# An antibody Fv against the quinol monooxygenase YgiN

A helical methionine, flanked by an aspartate and met by rings from each VH binding loop, marked this site on YgiN, a quinol monooxygenase from Synergistales. All structures and binding effects described here were computed predictions, not experimental findings.

Target sequence: MIIVSASFTAKPGMRDAIAEISRKAVELTRQEKGNISYTLFKSSDDDVTMMYFEEWESLDDLRAHLKTDHIREAREARKDMLEGTVRVRVFESKEVEL

Starting Fv: VH: QVQLQESGPGLVKPSETLSLTCTVSGFTSNGFFDHWVRQAPGKGLEWLGVIYGKFYTAYNTPFTSRLTISVDTSKNQFSLKLSSVTAADTAVYYCARDNPDGDPHWGQGTLVTVSS VL: EIVLTQSPDFQSVTPKEKVTITCRASQSVYKNLHWYQQKPDQSPKLLIKHASTLHSGIPSRFSGSGSGTDFTLTINSLEAEDAATYYCQQTDNAPRTFGQGTKLEIK

In silico complex, binder last:
Amino acid sequence: MIIVSASFTAKPGMRDAIAEISRKAVELTRQEKGNISYTLFKSSDDDVTMMYFEEWESLDDLRAHLKTDHIREAREARKDMLEGTVRVRVFESKEVEL
Amino acid sequence: QVQLQESGPGLVKPSETLSLTCTVSGFTSNGFFDHWVRQAPGKGLEWLGVIYGKFYTAYNTPFTSRLTISVDTSKNQFSLKLSSVTAADTAVYYCARDNPDGDPHWGQGTLVTVSS
Amino acid sequence: EIVLTQSPDFQSVTPKEKVTITCRASQSVYKNLHWYQQKPDQSPKLLIKHASTLHSGIPSRFSGSGSGTDFTLTINSLEAEDAATYYCQQTDNAPRTFGQGTKLEIK
């Protein structure tokens, strides 16, 4: 299983707009082959910090996701709303029971 | 220099649709938030809604069933339609444009009177 | 919806006095609070953005402070031209609400 954490900083006042313009891309991503989950989070600690948390069956499924029109369009829509760059971390993982 | 100008009928009959257009001249470099704000005579400012290109719209809660904001990028215009108007919709209507960095430009406002 | 409550609603002031206007939000808007000036028959004019940043071309006698729920606009030495209605606005969350306004008049 592949886990993705994509964290970024919104310009002040832009988190709500980023969340709304991302809704369609989130819905379409959840329909893609190999997507287990795809969620955009806002930090409760400030007004600027956001993160995508993603679960994929394979790295190939994630690579196919990155080439979709809905991801390209979402990146274009938000490009002027961010401070700095998106920090993407990708992990190969196995879920464990507690 | 960016300039905004509202246009449309100054008089609208009750129950009809109020329709305004904001024409933008001058250039800004990136994506825009296009807003409508109104002010009833002797009252405060009331935010109506926003459109951000084809990606995002939001309306103030009382207007969600009556208000449509649209954009025509080829004409550098955005529009307001408010259906089923009453005398309570009599106001000065302002258009405004800002960007994610928060540098707003306002139109001069246009008075729309709802009267039979 | 985030409600912004200004105080006072109205104030009659003498030139060169210090004027303080407050804005209280019903929930935290962090620093996403802005101040506008509006004179009769004119569109609103941005004075202060993001609680404390003076907008370009605005005189330095205007200042803003606060974060979270409590915000203040200060005019340190009032001039006759500052007679206007002042509004706070939040942009933290849609709808982007305004305060009810504070009218300043000159004696």
């Amino acid at each position: 299983m592949i886990i993705v954490s994509a964290s970024f900083t919104a310009k002040p006042g832009m988190r709500d707009a980023i969340a709304e313009i991302s809704r369609k891309a989130v819905e379409l991503t959840r329909q893609e082959k190999g997507n287990i989950s795809y969620t955009l989070f806002k930090s409760s600690d400030d007004d600027v910090t956001m993160m995508y948390f993603e679960e994929w069956e394979s790295l190939d499924d994630l690579r196919a996701h990155l080439k979709t029109d809905h991801i390209r369009e979402a990146r274009e829509a938000r490009k002027d709303m961010l401070e700095g760059t998106v920090r993407v971390r990708v992990f190969e993982s196995k879920e464990v029971e507690l | 220099q960016v300039q905004l100008q509202e246009s449309g009928p100054g008089l609208v009959k009750p129950s009809e649709t109020l329709s305004l257009t904001c024409t933008v001249s001058g250039f800004t470099s990136n994506g825009f938030f296009d807003h409508w704000v109104r002010q009833a005579p002797g009252k405060g400012l009331e935010w109506l809604g926003v459109i951000y290109g084809k990606f995002y719209t939001a309306y103030n809660t009382p207007f969600t069933s009556r208000l449509t904001i649209s954009v025509d990028t080829s004409k550098n215009q955005f529009s307001l339609k408010l259906s089923s108007v009453t005398a309570a919709d009599t106001a000065v209507y302002y258009c405004a444009r800002d960007n994610p960095d928060g540098d707003p430009h306002w139109g001069q406002g246009t008075l729309v009177t709802v009267s039979s | 919806e985030i409600v912004l409550t200004q105080s006072p609603d109205f104030q009659s002031v003498t030139p060169k006095e210090k004027v303080t206007i407050t804005c209280r939000a019903s929930q935290s808007v962090y620093k996403n609070l802005h101040w506008y000036q509006q004179k009769p028959d004119q569109s609103p004019k941005l004075l202060i953005k993001h609680a404390s940043t003076l907008h370009s071309g605005i005189p330095s006698r205007f200042s803003g402070s606060g974060s979270g729920t409590d915000f203040t606009l200060t005019i340190n030495s009032l001039e006759a031209e500052d007679a206007a209605t002042y509004y706070c606005q939040q942009t933290d969350n849609a709808p982007r609400t305004f305060g009810q306004g504070t009218k300043l008049e000159i004696k």

Residues are numbered sequentially along each chain, and binder residues are marked VH or VL. The methionine, target M81, formed a nonpolar patch with M14, A17, I21 and A77. Around it lay the target's K11 and acidic residues including E20, D47, E73 and D80.

## The VH rings on the helical patch

In round 1, the predicted verdict on VH Y56N/P100Y was strongly unfavorable against the starting design. VH Y56 in CDR-H2 had rested on target A17, E20 and I21, and VH P100 in CDR-H3 on M14, D80 and M81. The variant could not be placed reliably and was dropped. Either the loss of aromatic surface at 56 or the added bulk at 100 may have been responsible.

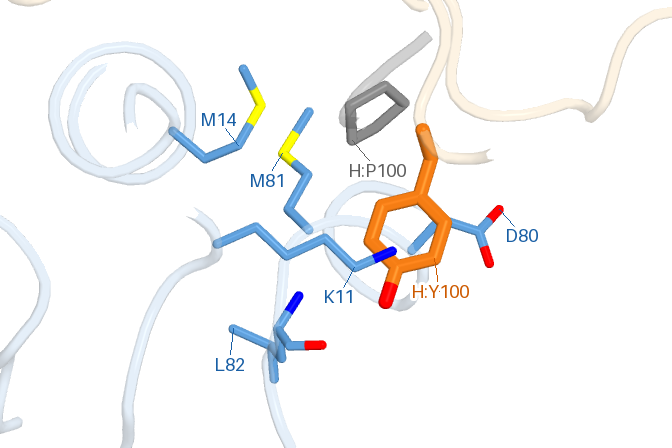
VH P100Y, with the old side chain gray, the new one orange, and target K11, M14, D80, M81 and L82 blue. Throughout, dashed lines are the polar contacts of just the one model drawn; the description keeps to bonds found in a majority of the models.

Round 2 set VH F33L against the current lead, still the starting design, and modelled binding was far weaker. The CDR-H1 phenylalanine had lain against target M14, A17 and M81, whereas leucine gave no dependable binding geometry and was not kept. Methionines pack well on aromatic faces, so this spot probably needed the ring's breadth as well as its hydrophobicity.

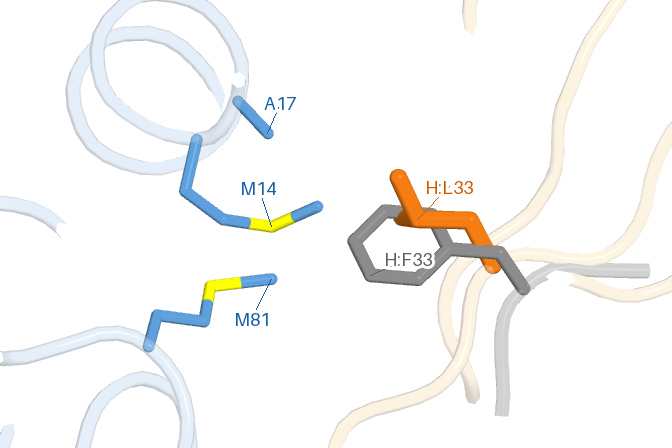
VH F33L beside target M14, A17 and M81.

For the VH Y52I/VL D92P variant of round 3, predicted binding deteriorated sharply, and the lead stood. VH Y52 in CDR-H2 had touched target M81 and hydrogen-bonded to the A77 backbone, while VL D92 in CDR-L3 sat near the like-charged target D47. No convincing complex emerged. Any relief of repulsion was perhaps outweighed by losing the tyrosine, or by proline constraining the loop.

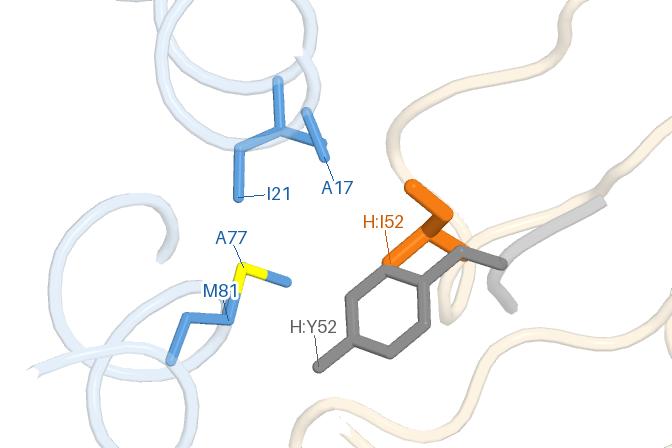
VH Y52I among target A17, I21, A77 and M81.

As for VH F55Y in round 4, the Fv ended up binding better in the model, and this became the current lead. The CDR-H2 phenylalanine had contacted target I21 and A77; tyrosine kept only A77. Salt bridges appeared elsewhere, from VH K54 to target E73 and from VL D92 to target R15. The hydroxyl may have suited the patch's polar edge, letting the Fv settle where those charges could pair.

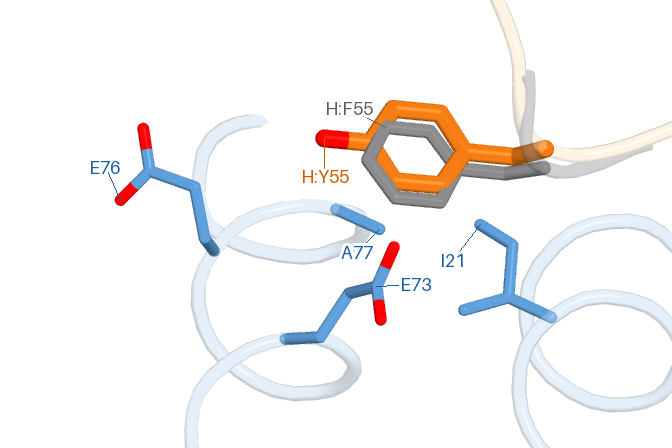
VH F55Y with target I21, E73, E76 and A77.

Once VH Y56L/P100D was made in round 5, the Fv was expected to grip far more loosely than the current lead. The tyrosine's packing on target A17, E20 and I21, and the proline's on M14, D80 and M81, gave way to an uncertain placement, and the pair was discarded. Aspartate could have been repelled by target D80, or leucine could have covered too little of the helix.

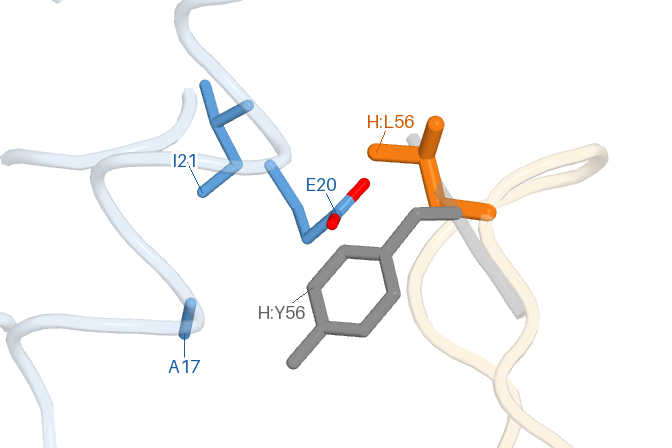
VH Y56L against target A17, E20 and I21.

## The VL side and neighboring VH positions

Carrying VH Y56M/VL N32M in round 6, the Fv was predicted to bind far worse than the current lead, which stayed in place. VH M56 still reached target E20 and I21 but no longer A17. In CDR-L1, VL N32 had hydrogen-bonded to target D47 and the G13 backbone, whereas methionine merely leaned on P12 and G13. The bridge from VL D92 to target R15 also disappeared.

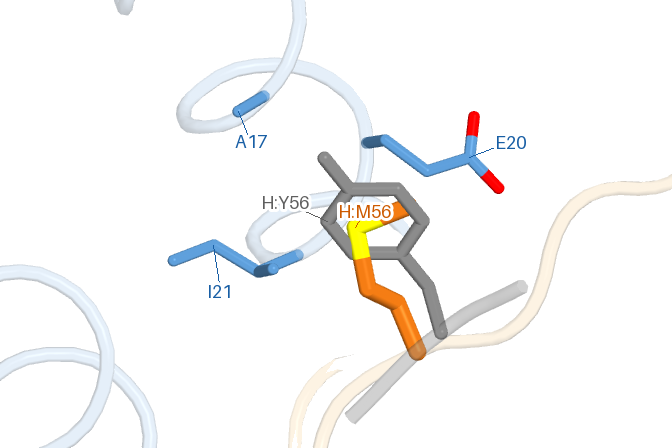
VH Y56M alongside target A17, E20 and I21.

Round 7 looked at VL N32M alone, and the computed verdict was again strongly unfavorable. The hydrogen bonds to target G13 and D47 were exchanged for contact with P12. VH P100 shifted from target D80 and M81 toward K11, and VL D92 lost target R15. This rejected substitution was enough to cause a large loss without VH Y56M, probably because the small amide helped position the Fv on the target's loops.

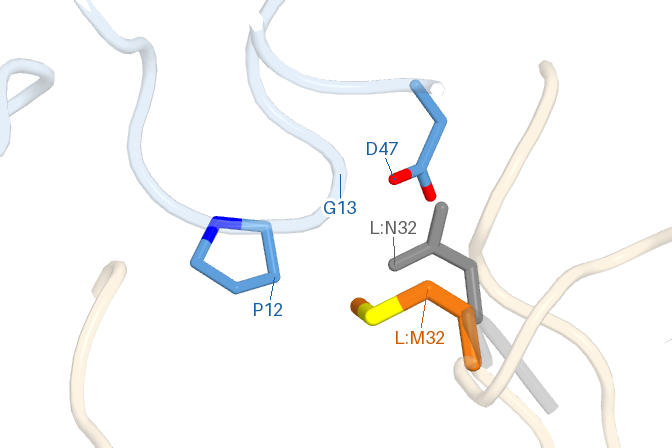
VL N32M near target P12, G13 and D47.

In round 8, VH F32Y/VL N93K gave stronger predicted binding than the current lead, and both substitutions were carried forward. VH position 32 in CDR-H1 had no lasting target contact with either ring. In CDR-L3, the hydrogen bond from VL N93 to target D16 became a salt bridge from lysine. That charge pairing was the more visible explanation, although neither substitution was tested alone.

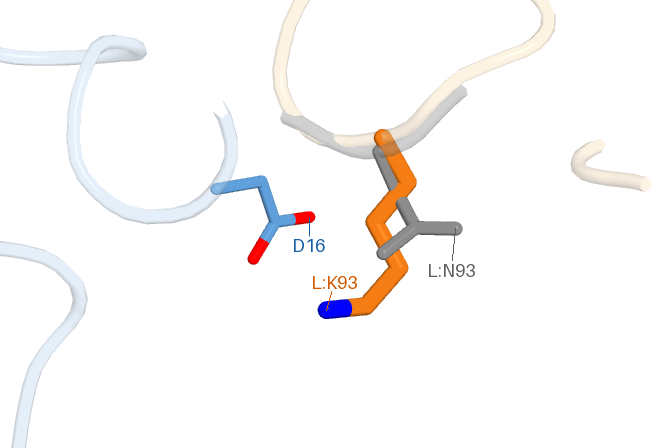
VL N93K and target D16.

## The tyrosines of CDR-H2 and CDR-L1

For VH Y52F in round 9, modelled binding persisted essentially unchanged, and the tyrosine stayed. In the current lead it contacted target I21 and M81 and hydrogen-bonded to the A77 backbone. Phenylalanine gave up that bond but nestled against I21, A77 and M81, suggesting that the ring mattered more than its hydroxyl.

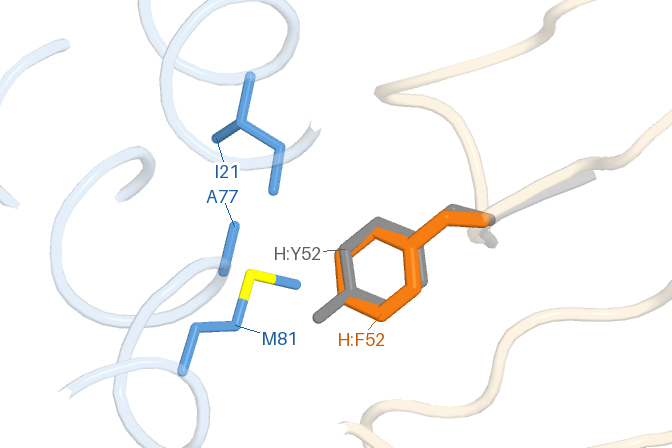
VH Y52F with target I21, A77 and M81.

As for VH Y52A/Y56D in round 10, the Fv ended up with far worse predicted binding, and the pair was set aside. These tyrosines had together covered target A17, E20, I21, A77 and M81, and without them no trustworthy pose was found. Alanine probably left a gap over the nonpolar patch, while aspartate would have brought negative charge close to target E20.

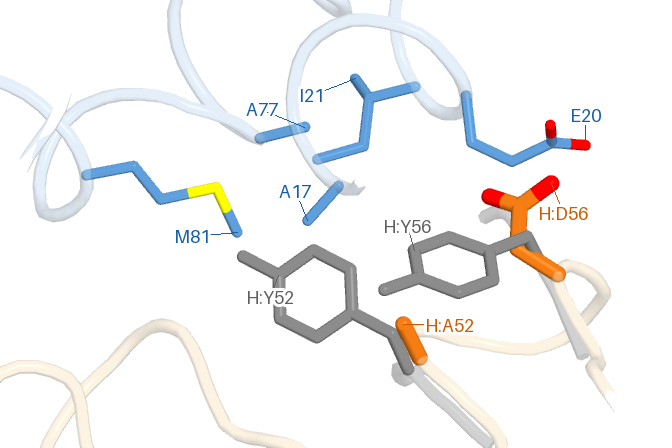
VH Y52A/Y56D by target A17, E20, I21, A77 and M81.

With VL Y30L made in round 11, the expected grip was much looser than that of the current lead, so tyrosine was retained. Its ring in CDR-L1 had spanned target D46 and D47. Leucine reached only D47, and the hydrogen bond from VL N32 to that residue was lost. The ring may have both covered the acidic loop and steadied it for the asparagine.

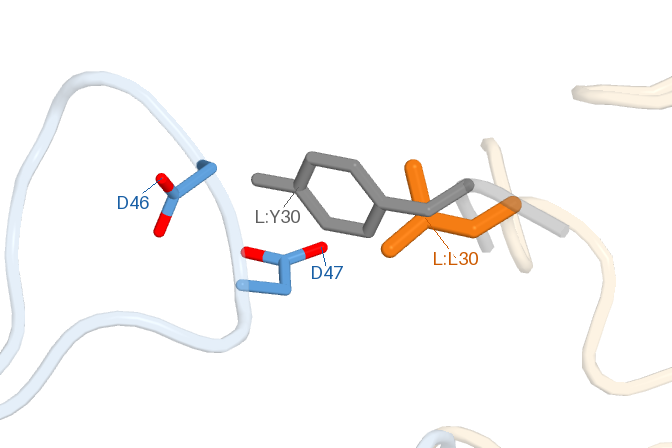
VL Y30L beside target D46 and D47.

Carrying VH Y55N in round 12, the Fv bound far worse in the model than the current lead, which was kept. Tyrosine had rested on target A77, but the asparagine variant had no well-defined position on the target. Since phenylalanine had also supported a complex, the site seemed to need a ring, with polarity useful only as an addition.

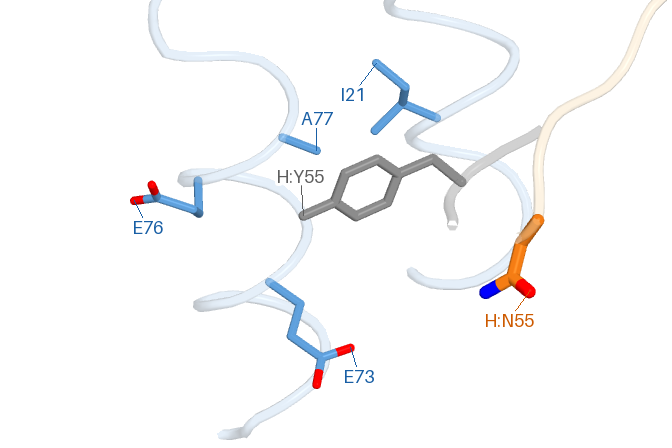
VH Y55N among target I21, E73, E76 and A77.

## The charged rim and the patch within it

For VH N30K/G53K in round 13, the predicted verdict was neutral, and neither substitution was adopted. VH position 30 in CDR-H1 only grazed target D80 before and after, and position 53 in CDR-H2 never held a stable contact. The VH G31 backbone gained a hydrogen bond to D80 without evident benefit. Positive charge apparently added little when it found no salt-bridge partner.

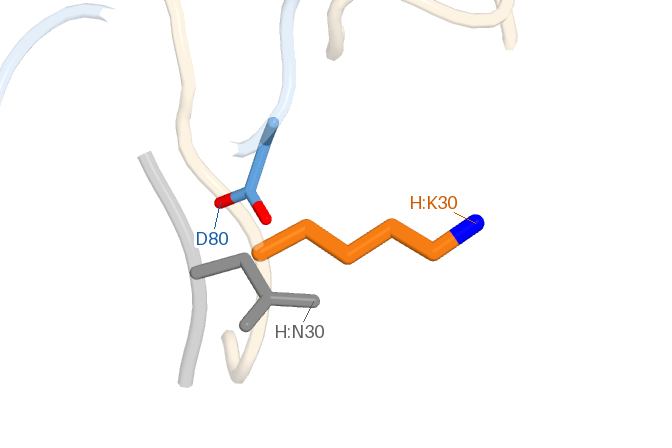
VH N30K and target D80.

Round 14 compared VH G31K/Y56V with the current lead, and computed binding was far weaker. VH G31 in CDR-H1 had just brushed target D80, while VH Y56 covered A17, E20 and I21. The variant lacked a credible bound arrangement and was dropped. Valine may have been too short to replace the ring, though poor accommodation of lysine could not be excluded.

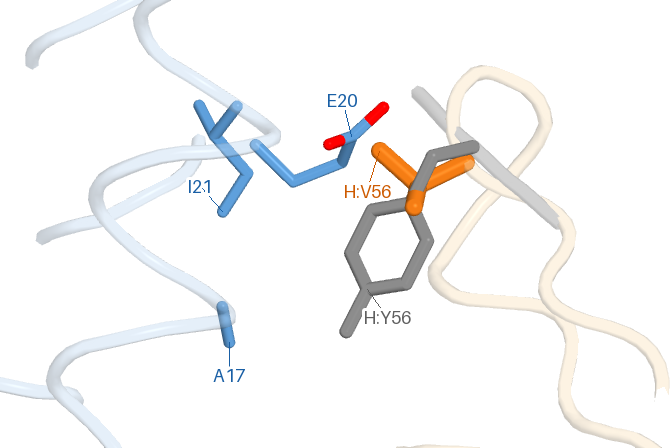
VH Y56V near target A17, E20 and I21.

For the VH Y55I/D101W variant of round 15, binding was predicted to deteriorate greatly, leaving the lead unchanged. VH Y55 had sat on target A77, and VH D101 in CDR-H3 had lain against target K11 in a salt bridge. The new side chains could not be located with confidence. Losing the ring, losing the charge pair or adding tryptophan's bulk could each have contributed.

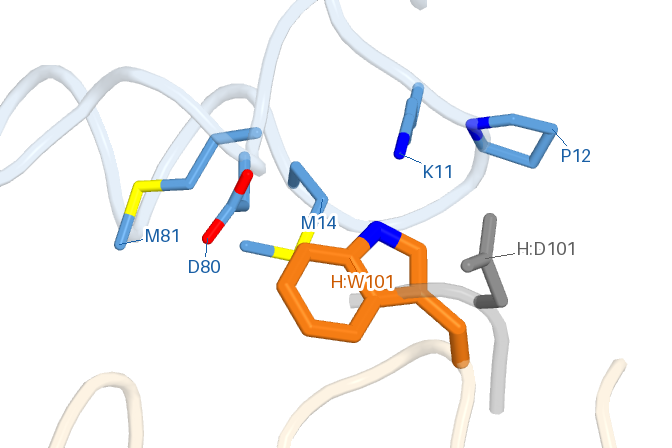
VH D101W with target K11, P12, M14, D80 and M81.

As for VH G31T/A58K in round 16, the Fv ended up with better predicted binding and became the current lead. Where glycine had scarcely reached target D80, threonine pressed against it and formed a hydrogen bond. VH A58 in CDR-H2 had made no consistent contact, but lysine formed a salt bridge with target E20. Each plausibly helped by engaging the acidic rim while the rings stayed in place, though their shares were not separated.

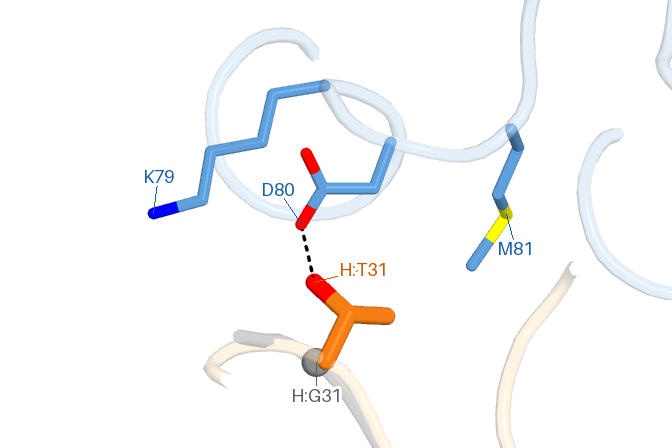
VH G31T beside target K79, D80 and M81.

Once VH Y52W/VL D92T was made in round 17, the Fv was expected to grip more loosely than the current lead, and the pair was not kept. Tryptophan retained target I21 and M81 and reached A17, but lost the packing and backbone hydrogen bond at A77. VL T92 removed the like charge near target D47 and only skimmed D16. VH F33 lost target A17 and VH Y56 lost I21, although VH Y55 gained I21 and VL H50 gained P12. The larger ring may have displaced its neighbors, but its effect was not isolated.

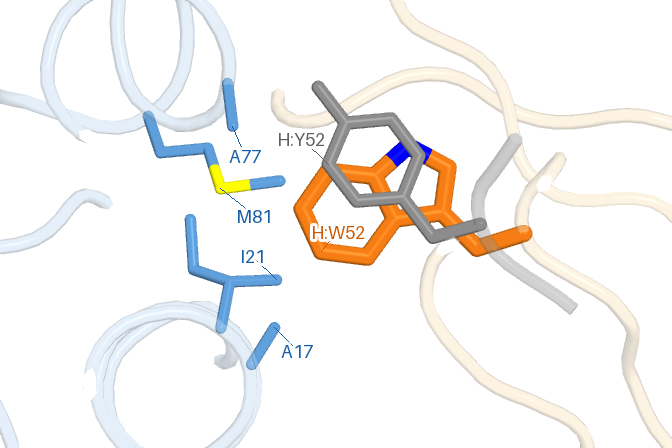
VH Y52W among target A17, I21, A77 and M81.

## The whole interface

The best design was the round 16 lead, carrying VH G31T/F32Y/F55Y/A58K and VL N93K. It was predicted to bind far better than the starting Fv, with a confidently modelled interface.

Final Fv: VH: QVQLQESGPGLVKPSETLSLTCTVSGFTSNTYFDHWVRQAPGKGLEWLGVIYGKYYTKYNTPFTSRLTISVDTSKNQFSLKLSSVTAADTAVYYCARDNPDGDPHWGQGTLVTVSS VL: EIVLTQSPDFQSVTPKEKVTITCRASQSVYKNLHWYQQKPDQSPKLLIKHASTLHSGIPSRFSGSGSGTDFTLTINSLEAEDAATYYCQQTDKAPRTFGQGTKLEIK

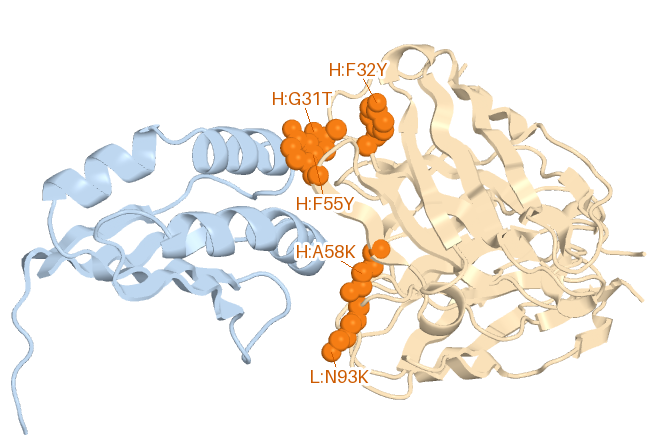
The final complex, with the target pale blue, the Fv pale orange and side chains that differ from the start as orange spheres.

The predictions favored aromatic cover over the target's nonpolar patch. VH F33 carried the contact with M14, A17 and M81, and leucine could not replace it. VH position 52 accepted tyrosine or phenylalanine, while position 55 preferred tyrosine to phenylalanine and fared badly with asparagine. VH Y56, P100 and the D101 bridge to target K11 also looked worth preserving, though they were changed only alongside other positions. On the target's loops, the model favored VL Y30 over D46 and D47, and the amide of VL N32 bonded to G13 and D47.

At the acidic rim, the predictions favored polar or basic side chains with a definite partner: VH T31 with target D80, VH K54 with E73, and VH K58 with E20. The bridges from VL K93 to target D16 and from VL D92 to R15 were less certain, as neither appeared among the final contacts. Lysines without a partner brought no predicted gain, and the changes to avoid were replacing interface rings with smaller aliphatic or polar side chains and trading the hydrogen bonds of VL N32 for nonpolar contact.